Changing a nanobody against an actinobacterial glyoxalase/dioxygenase-family protein, one design at a time

The target is a glyoxalase/bleomycin resistance protein/dioxygenase from Actinomycetota, and the binder is a nanobody; residues are numbered sequentially along each chain.

Target sequence: MARMNPKLTHFAINADDVDATQAFYRAVFGWQFQDYGPPGFVQILDASGSAPIGAIQQRRQLLDDEPTRGFECTFGVDDVEAVRERVLAAGGRILMEKFTISKVGTLIAFEDPGGNPALAMEYDDDAE

Starting nanobody, the first working design: EVQLVESGGGLVQPGGSLRLSCAASGFKFRFFAMAWFRQAPGKEREFVAESANSPKAYYGASVVGRFTMSRDDSKNTVYLQMNSLRAEDTAVYYCAARFGMVDFDGYDYWGQGTLVTVSS

Predicted structure:
């Protein structure tokens, strides 16, 4: 079994109004942003302005009965299937089974026993 | 198998209206932003509208004020109400879905398209 050394690799701010939320964090934190693709999704850049660390996005619903609030976190892992099995063994549940984003990787969404949704991503630049 | 199936295209006169539908299956619909694109002959694909699980939708500059997007998560379906149609709106209209992450923010799934023709 590969050793796990996960770290936060992405966070998403789920917003009912992406433009207003972007303006708020620009004013409060001085964050830089990059439009990437169509409206309704903006990338948050690191302090150097060179790499995205997260996004502000239109709100999605990870749990069945409530909108996703707060900051949705994604953790980079070496083996997403191993993480899936550990989530279940540790009393979590799978919200979304393995899903591959082309050229990015394969991820799952899960809920911990405290009721918090989170994501794990196995990055793979060749993902199909 | 993931499917996005558009319907509702057809021939309409300038100033008229049409409502497009896109039925989605094979993925967790409420996890994805859903979008409409269009492609006229000889032109690049153009963003039309996008909506997720929130009340605000986003529109391309050429359609803002005339088109309204909505979604029904209980039916895994999105709609595009197109009003005040013009000849320039003639195109194949595509439904698309994206999960959205850092580094690459393309669309993961695409439908086959439905043709809208606006002419006298």
């Amino acid at each position: 079994m590969a050793r796990m050394n996960p770290k936060l690799t992405h966070f998403a701010i789920n917003a009912d109004d992406v433009d207003a939320t972007q303006a708020f964090y620009r004013a409060v934190f001085g964050w830089q942003f990059q439009d990437y693709g169509p409206p309704g999704f903006v990338q948050i850049l690191d302090a150097s302005g060179s790499a995205p660390i997260g996004a502000i996005q239109q709100r999605r619903q990870l749990l069945d009965d409530e909108p996703t609030r707060g900051f949705e976190c994604t953790f980079g892992v070496d083996d997403v299937e191993a993480v899936r099995e550990r989530v279940l063994a540790a009393g979590g549940r799978i919200l979304m089974e393995k899903f591959t984003i082309s050229k990015v990787g394969t991820l799952i969404a899960f809920e911990d026993p405290g009721g918090n949704p989170a994501l794990a991503m196995e990055y793979d630049d060749d993902a199909e | 198998e993931v499917q996005l199936v558009e319907s509702g295209g057809g021939l309409v006169q300038p100033g008229g209206s049409l409502r497009l539908s896109c039925a989605a299956s094979g993925f967790k619909f409420r996890f994805f932003a859903m979008a409409w694109f269009r492609q006229a002959p000889g032109k690049e694909r153009e963003f039309v509208a996008e909506s997720a699980n929130s009340p605000k939708a986003y529109y391309g500059a050429s359609v803002v004020g005339r088109f309204t997007m909505s979604r029904d998560d209980s039916k895994n379906t999105v709609y595009l109400q197109m009003n005040s149609l013009r000849a320039e709106d003639t195109a194949v209209y595509y439904c698309a879905a994206r999960f959205g992450m850092v580094d690459f923010d393309g669309y993961d799934y695409w439908g086959q398209g439905t043709l809208v023709t606006v002419s006298s």

Every structure and every verdict on binding below was computed from models, not measured at the bench.

The first design carried F99Q, in the third binding loop (CDR3). The binder's Phe99 lay against the target's Arg60, Met96, Phe99, Ile101, Leu107 and Leu119, and its backbone hydrogen-bonded to Arg60. The change was expected to make a far weaker binder, so the working design stayed as it was. The model gave no reliable placement for Gln99, but a polar side chain probably suits such a greasy pocket poorly.

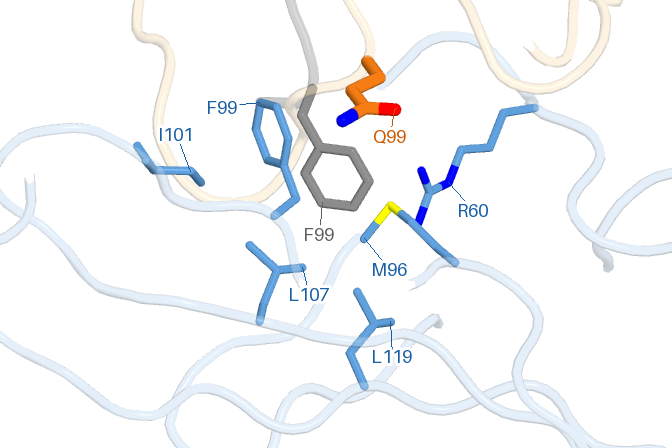
F99Q in close-up, with the old side chain gray, the new one orange and the target's Arg60, Met96, Phe99, Ile101, Leu107 and Leu119 blue. Throughout, dashed lines are the polar contacts of just the one model drawn; the text goes by what most predictions agree on, which may be fewer bonds.

Next came F32I in CDR1 together with Y59V in CDR2. Phe32 had stacked against the target's Phe99, while Tyr59 had no steady contact with the target. The pair ranked lower than the working design and was not kept. Neither new residue could be placed with confidence. Losing an aromatic partner for the target's Phe99 may have hurt, but the two changes were not separated.

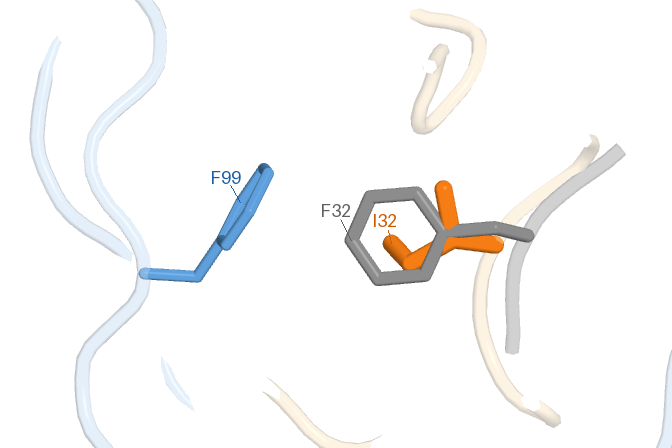
F32I, shown beside the target's Phe99.

Another design made the change Y58K in CDR2. The side chain of Tyr58 hydrogen-bonded to the backbone of the target's Val18 and touched Val18, Pro39, Gly40 and Gln58. With lysine, the nanobody was predicted to bind less well, and the tyrosine was retained. Lys58 kept only the contact with Gln58. A flexible charged chain probably could not replace tyrosine's broad, partly nonpolar surface.

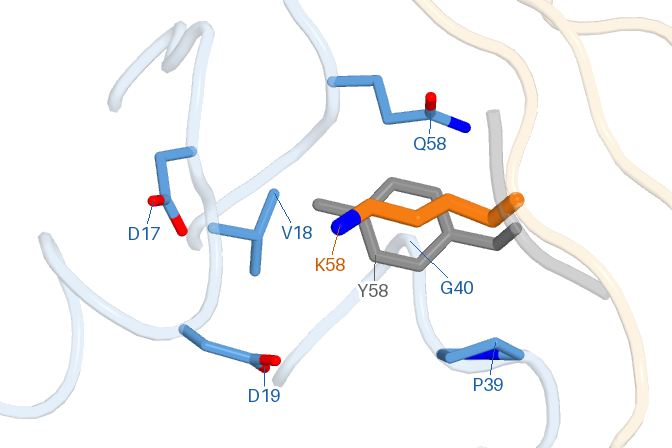
Y58K, with the target's Asp17, Val18, Asp19, Pro39, Gly40 and Gln58.

Y58W put a different aromatic residue at the same position, where Tyr58 still made its hydrogen bond to Val18 and its surrounding contacts. This too was expected to be a weaker binder, and it was dropped. Trp58 had no dependable position in the model. Aromaticity alone seems not to be enough here; tyrosine's size and hydroxyl may both matter.

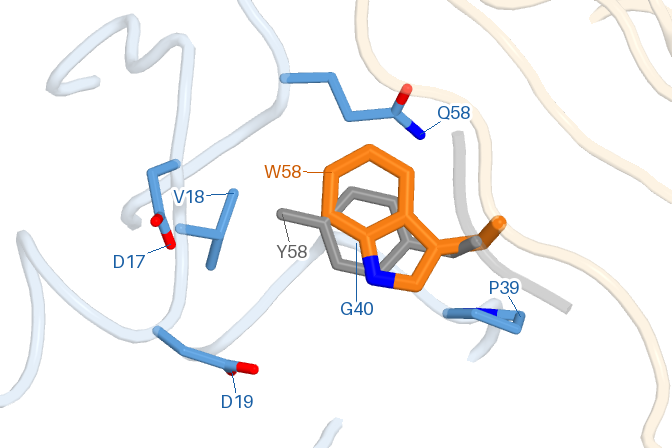
Y58W, drawn against the target's Asp17, Val18, Asp19, Pro39, Gly40 and Gln58.

Two changes followed together, A52S in CDR2 and F99H in CDR3. Ala52 rested on the target's Gln58 and hydrogen-bonded to it through its backbone; Phe99 filled the greasy pocket described earlier. The design ranked far lower, leaving the working design unchanged. Neither new residue was placed reliably. Histidine is more polar than phenylalanine, which may explain part of the drop, though A52S could have contributed.

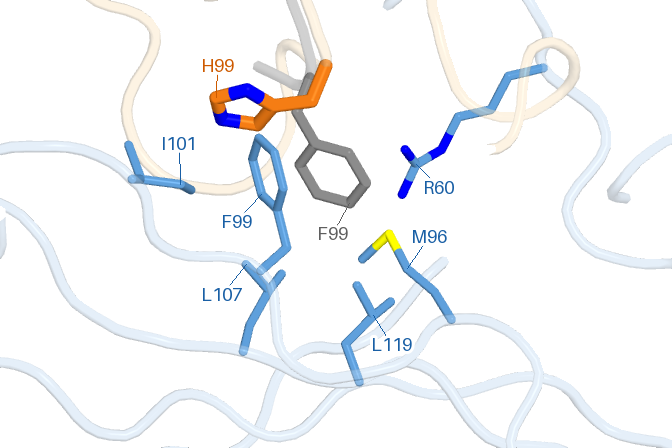
F99H, among the target's Arg60, Met96, Phe99, Ile101, Leu107 and Leu119.

Y107T altered the far end of CDR3, where Tyr107 leaned on the target's Pro38. The result ranked level with the working design, which was kept. Thr107 made only slight contact with Ile101 and Ser102. Elsewhere, the binder's Val2 and Phe27 reached the target's Phe99 and Glu50 hydrogen-bonded to the backbone of Gly40, while Ser54, Phe99 and Met101 each lost a contact. These gains and losses may roughly cancel.

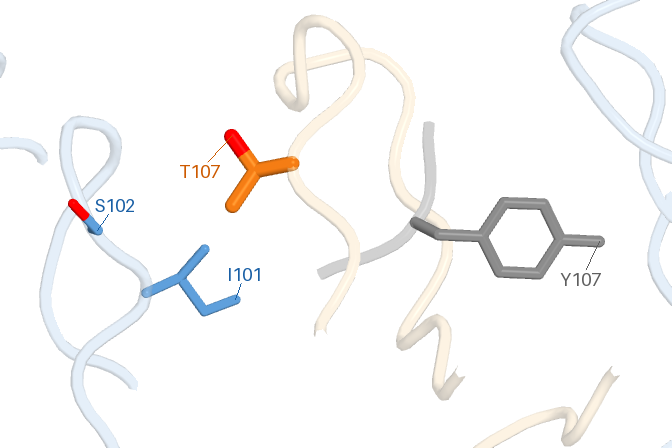
Y107T, with the old binder laid onto the new pose and the target's Ile101 and Ser102 shown.

In CDR1, K28W replaced a lysine whose side chain hydrogen-bonded to the backbone of the target's Leu95. No real difference in binding was predicted, and the change was not adopted. Trp28 lay over Met96, Glu97 and Phe99 of the target, but the binder's Arg30 lost its packing on Gln61 and Ser54 its contact with Asp16. New aromatic contact may simply have offset those losses.

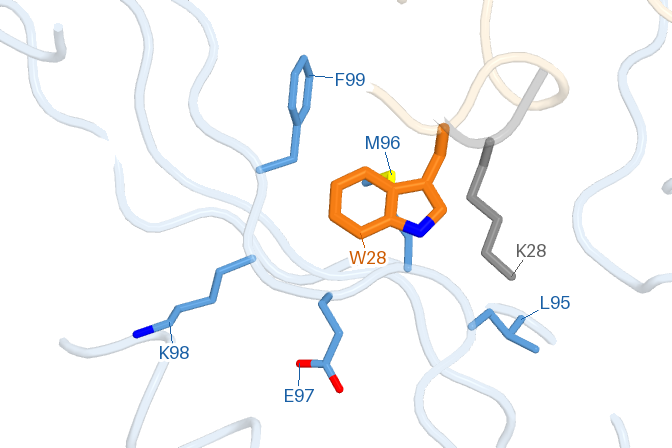
K28W, with the target's Leu95, Met96, Glu97, Lys98 and Phe99.

The following design joined S51N in CDR2 to F99E in CDR3. Ser51 only grazed the target's Gln58, whereas Phe99 was buried among mostly nonpolar residues. Together they were expected to give a weaker binder, and neither was carried forward. The model settled on no clear position for either residue. A negative charge in the greasy pocket is a plausible cause, but S51N was not tested apart from it.

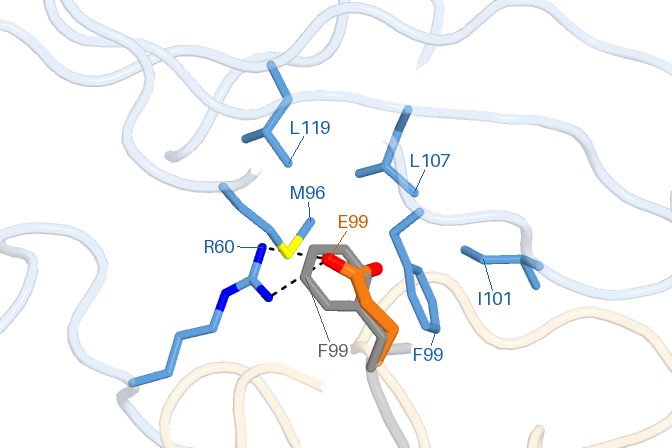
F99E, near the target's Arg60, Met96, Phe99, Ile101, Leu107 and Leu119.

E50R reversed a charge in CDR2, where Glu50 hydrogen-bonded to the target's Gln58. The design ranked far below the working one, so Glu50 remained. With no trustworthy placement for Arg50, the contacts cannot explain the fall; the longer side chain and opposite charge may both be unwelcome.

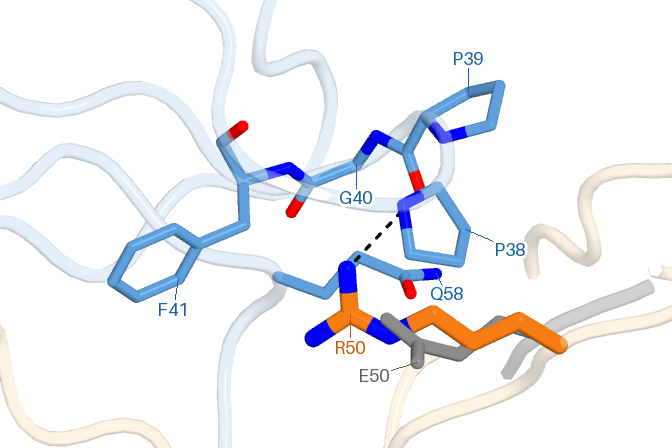
E50R, with the target's Pro38, Pro39, Gly40, Phe41 and Gln58.

N53L changed another CDR2 residue. Asn53 paired backbone to backbone with the target's Arg59, touched Arg60 and Gln61, and hydrogen-bonded to Gln61. The leucine version was expected to be a stronger binder and became the working design. Leu53 kept the backbone pairing and packed on Arg59, Arg60 and Pro67. Its nonpolar side chain probably gains more from that packing than asparagine gained from its hydrogen bond.

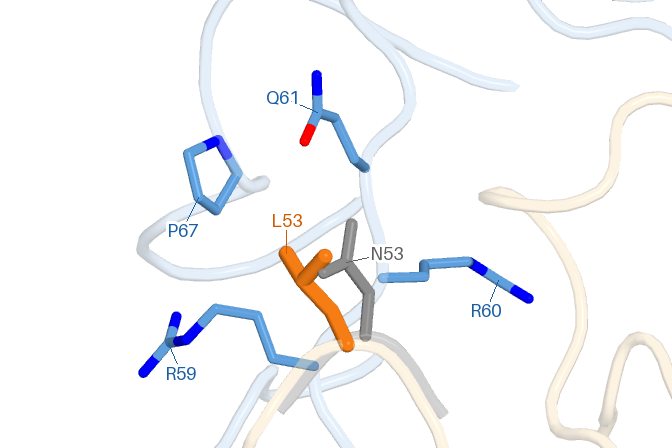
N53L, against the target's Arg59, Arg60, Gln61 and Pro67.

To this were added S51R in CDR2 and F104N in CDR3. Ser51 just brushed the target's Gln58, and Phe104 sat on Phe41. The pair ranked higher, and both changes were carried forward. Arg51 still made only marginal contact with Gln58, while Asn104 moved onto Ile101 and Val104. Asparagine's smaller size may let the loop settle differently, but this design could not show which change helped.

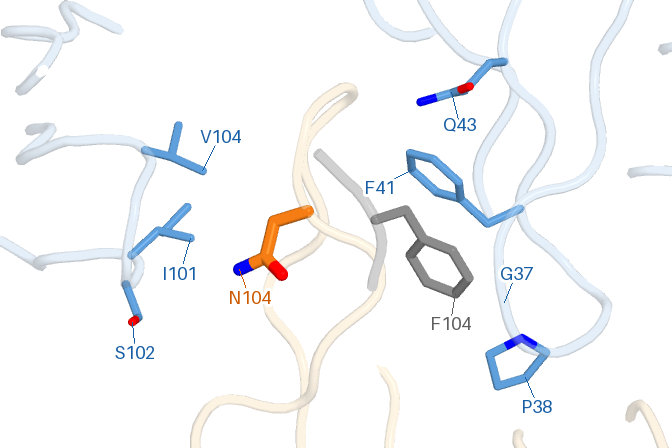
F104N, with the target's Gly37, Pro38, Phe41, Gln43, Ile101, Ser102 and Val104.

A33Y enlarged a small CDR1 residue that had barely met the target's Gln58. It was predicted to bind less well, and Ala33 stayed. Tyr33 actually gained contacts with Gln57, Gln58 and Arg60, plus hydrogen bonds to Gln57 and the backbone of Gln58. But the binder's Arg30 lost its backbone pairing with Gln61, and Ala52 its packing on Gln58. The added bulk probably disturbed its neighbors.

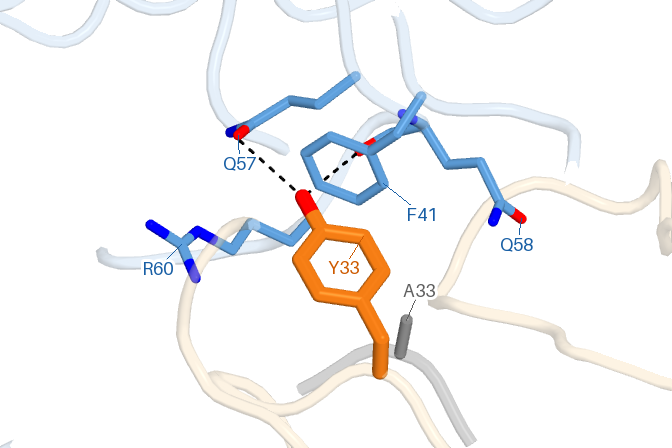
A33Y, beside the target's Phe41, Gln57, Gln58 and Arg60.

F99M tried a nonpolar but non-aromatic residue in CDR3, where Phe99 touched the target's Arg60, Met96, Phe99, Leu107 and Leu119. The design ranked lower and was set aside. Met99 kept the backbone hydrogen bond to Arg60 and the contacts with Met96 and Phe99, but no longer reached Leu107 or Leu119. Being nonpolar seems insufficient without phenylalanine's broad ring.

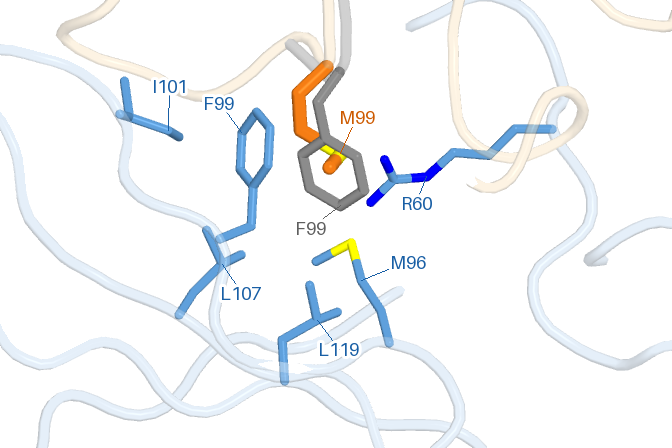
F99M, with the target's Arg60, Met96, Phe99, Ile101, Leu107 and Leu119.

V102G and D105P reshaped CDR3 together. Val102 packed on the target's His10, Gln43 and Pro52 and hydrogen-bonded to Gln43 through its backbone; Asp105 lay on Tyr36 and Gly37. The combination was expected to be a stronger binder, and both changes joined the working design. The backbone of Gly102 hydrogen-bonded to His10 and Gln43, while Pro105 packed on Tyr36 and Phe41. Proline's nonpolar surface plausibly suits those aromatic rings better than a charged aspartate, though the pair's benefit cannot be divided.

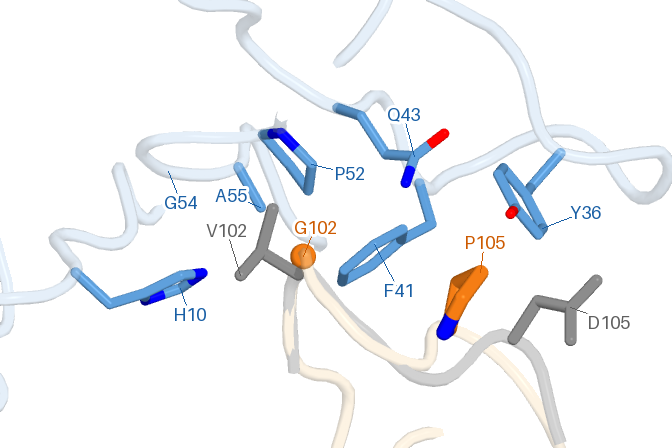
V102G and D105P, around the target's His10, Tyr36, Phe41, Gln43, Pro52, Gly54 and Ala55.

Next, R51T in CDR2 was combined with N104S in CDR3. Arg51 hardly met the target's Gln58; Asn104 packed on Ile101, and its side chain hydrogen-bonded to the backbone of Ser102. The design ranked far lower and was rejected. Ser104 retained only faint contact with Ile101 and Val104. Its shorter side chain may be unable to replace asparagine's hydrogen bond, but R51T also changed.

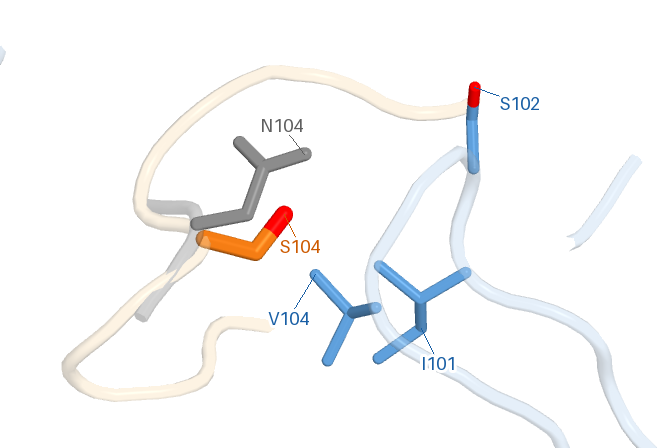
N104S, with the target's Ile101, Ser102 and Val104.

R51T was then made alone, again replacing an arginine at the edge of the target's Gln58. It was expected to be a weaker binder, and Arg51 was kept. Thr51 touched Gln58 just as lightly, so direct contact does not explain the result. The smaller drop than in the previous design suggests that N104S had done harm of its own.

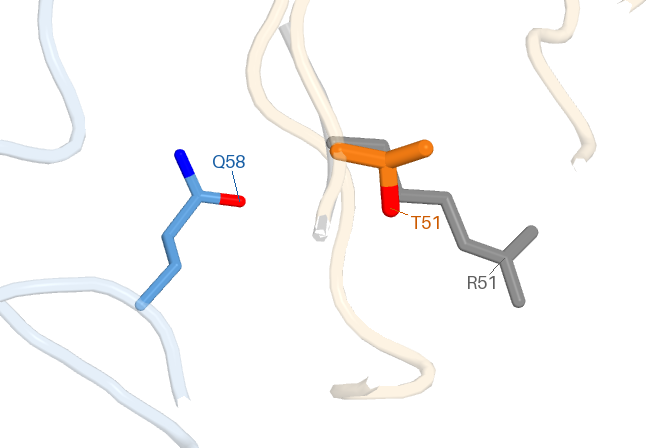
R51T, beside the target's Gln58.

R51S and L53N restored two starting residues in CDR2. Arg51 made little contact with Gln58, while Leu53 paired with the backbone of Arg59 and packed on Arg60 and Gln61. The design ranked lower, so arginine and leucine remained. Asn53 kept that pairing and packing and regained a hydrogen bond to Gln61. The contacts at these two positions therefore do not account for the loss, and the changes were not separated.

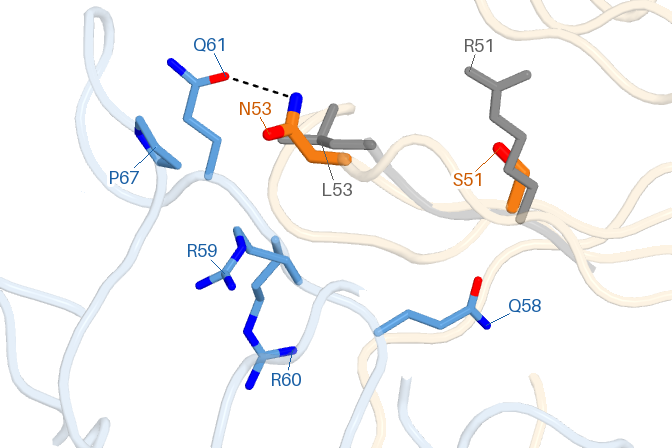
L53N and R51S, near the target's Gln58, Arg59, Arg60, Gln61 and Pro67.

The last design paired S54P with Y58V, both in CDR2. Ser54 packed on and hydrogen-bonded to the target's Asp16; Tyr58 made its hydrogen bond to the backbone of Val18 and its wider contacts. The result was predicted to bind far less well and was discarded. Pro54 barely met Asp16, and Val58 reached only Pro39. Lost hydrogen bonding and a smaller contact surface are likely reasons, with the two shares unknown.

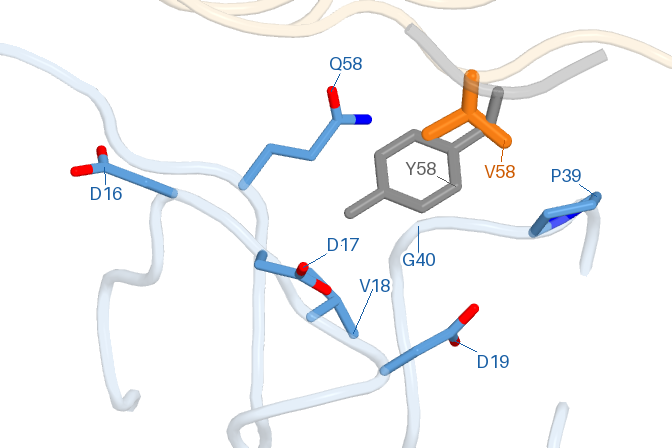
Y58V, with the target's Asp16, Asp17, Val18, Asp19, Pro39, Gly40 and Gln58.

The overall best was therefore the design carrying S51R, N53L, V102G, F104N and D105P, which ranked far higher than the starting nanobody.

Final nanobody: EVQLVESGGGLVQPGGSLRLSCAASGFKFRFFAMAWFRQAPGKEREFVAERALSPKAYYGASVVGRFTMSRDDSKNTVYLQMNSLRAEDTAVYYCAARFGMGDNPGYDYWGQGTLVTVSS

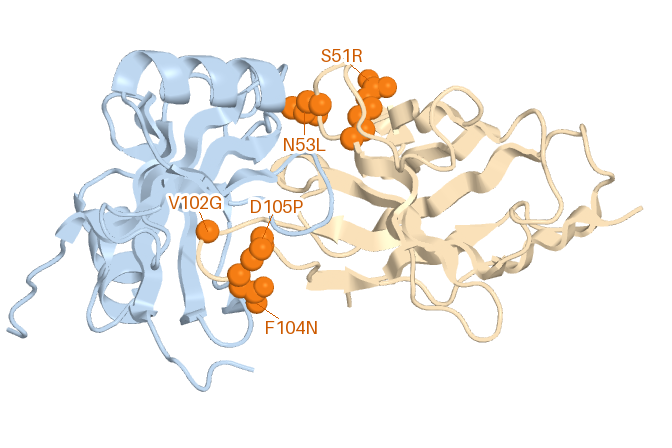
The whole final complex, with the target pale blue, the binder pale orange and the side chains that differ from the start as orange spheres.

For this target, the predictions favor a nanobody anchored by Phe99 in the pocket lined by the target's Met96, Phe99, Leu107 and Leu119. Every replacement there ranked lower, whether polar, charged or merely nonpolar, although two were tested alongside other changes. Tyr58 is the second anchor: it calls for a side chain that can both cover Val18, Pro39 and Gly40 and hydrogen-bond, and lysine, tryptophan and valine all fell short, the last alongside S54P. Glu50 is best left alone, and Ala33 is better small than as tyrosine.

Around these anchors, the predictions favor a nonpolar leucine at position 53, beside Arg59 and Arg60, and arginine at 51, even though its visible contacts do not explain why. In CDR3, asparagine at 104 can hydrogen-bond to the backbone of Ser102, and proline at 105 can lie on Tyr36 and Phe41; glycine at 102 was favored only in company with that proline. Positions 28 and 107 tolerated the one change tried at each. The main things to avoid are polar or charged groups in the Phe99 pocket, loss of the tyrosine at 58, and added bulk that gains contacts of its own while disturbing its neighbors.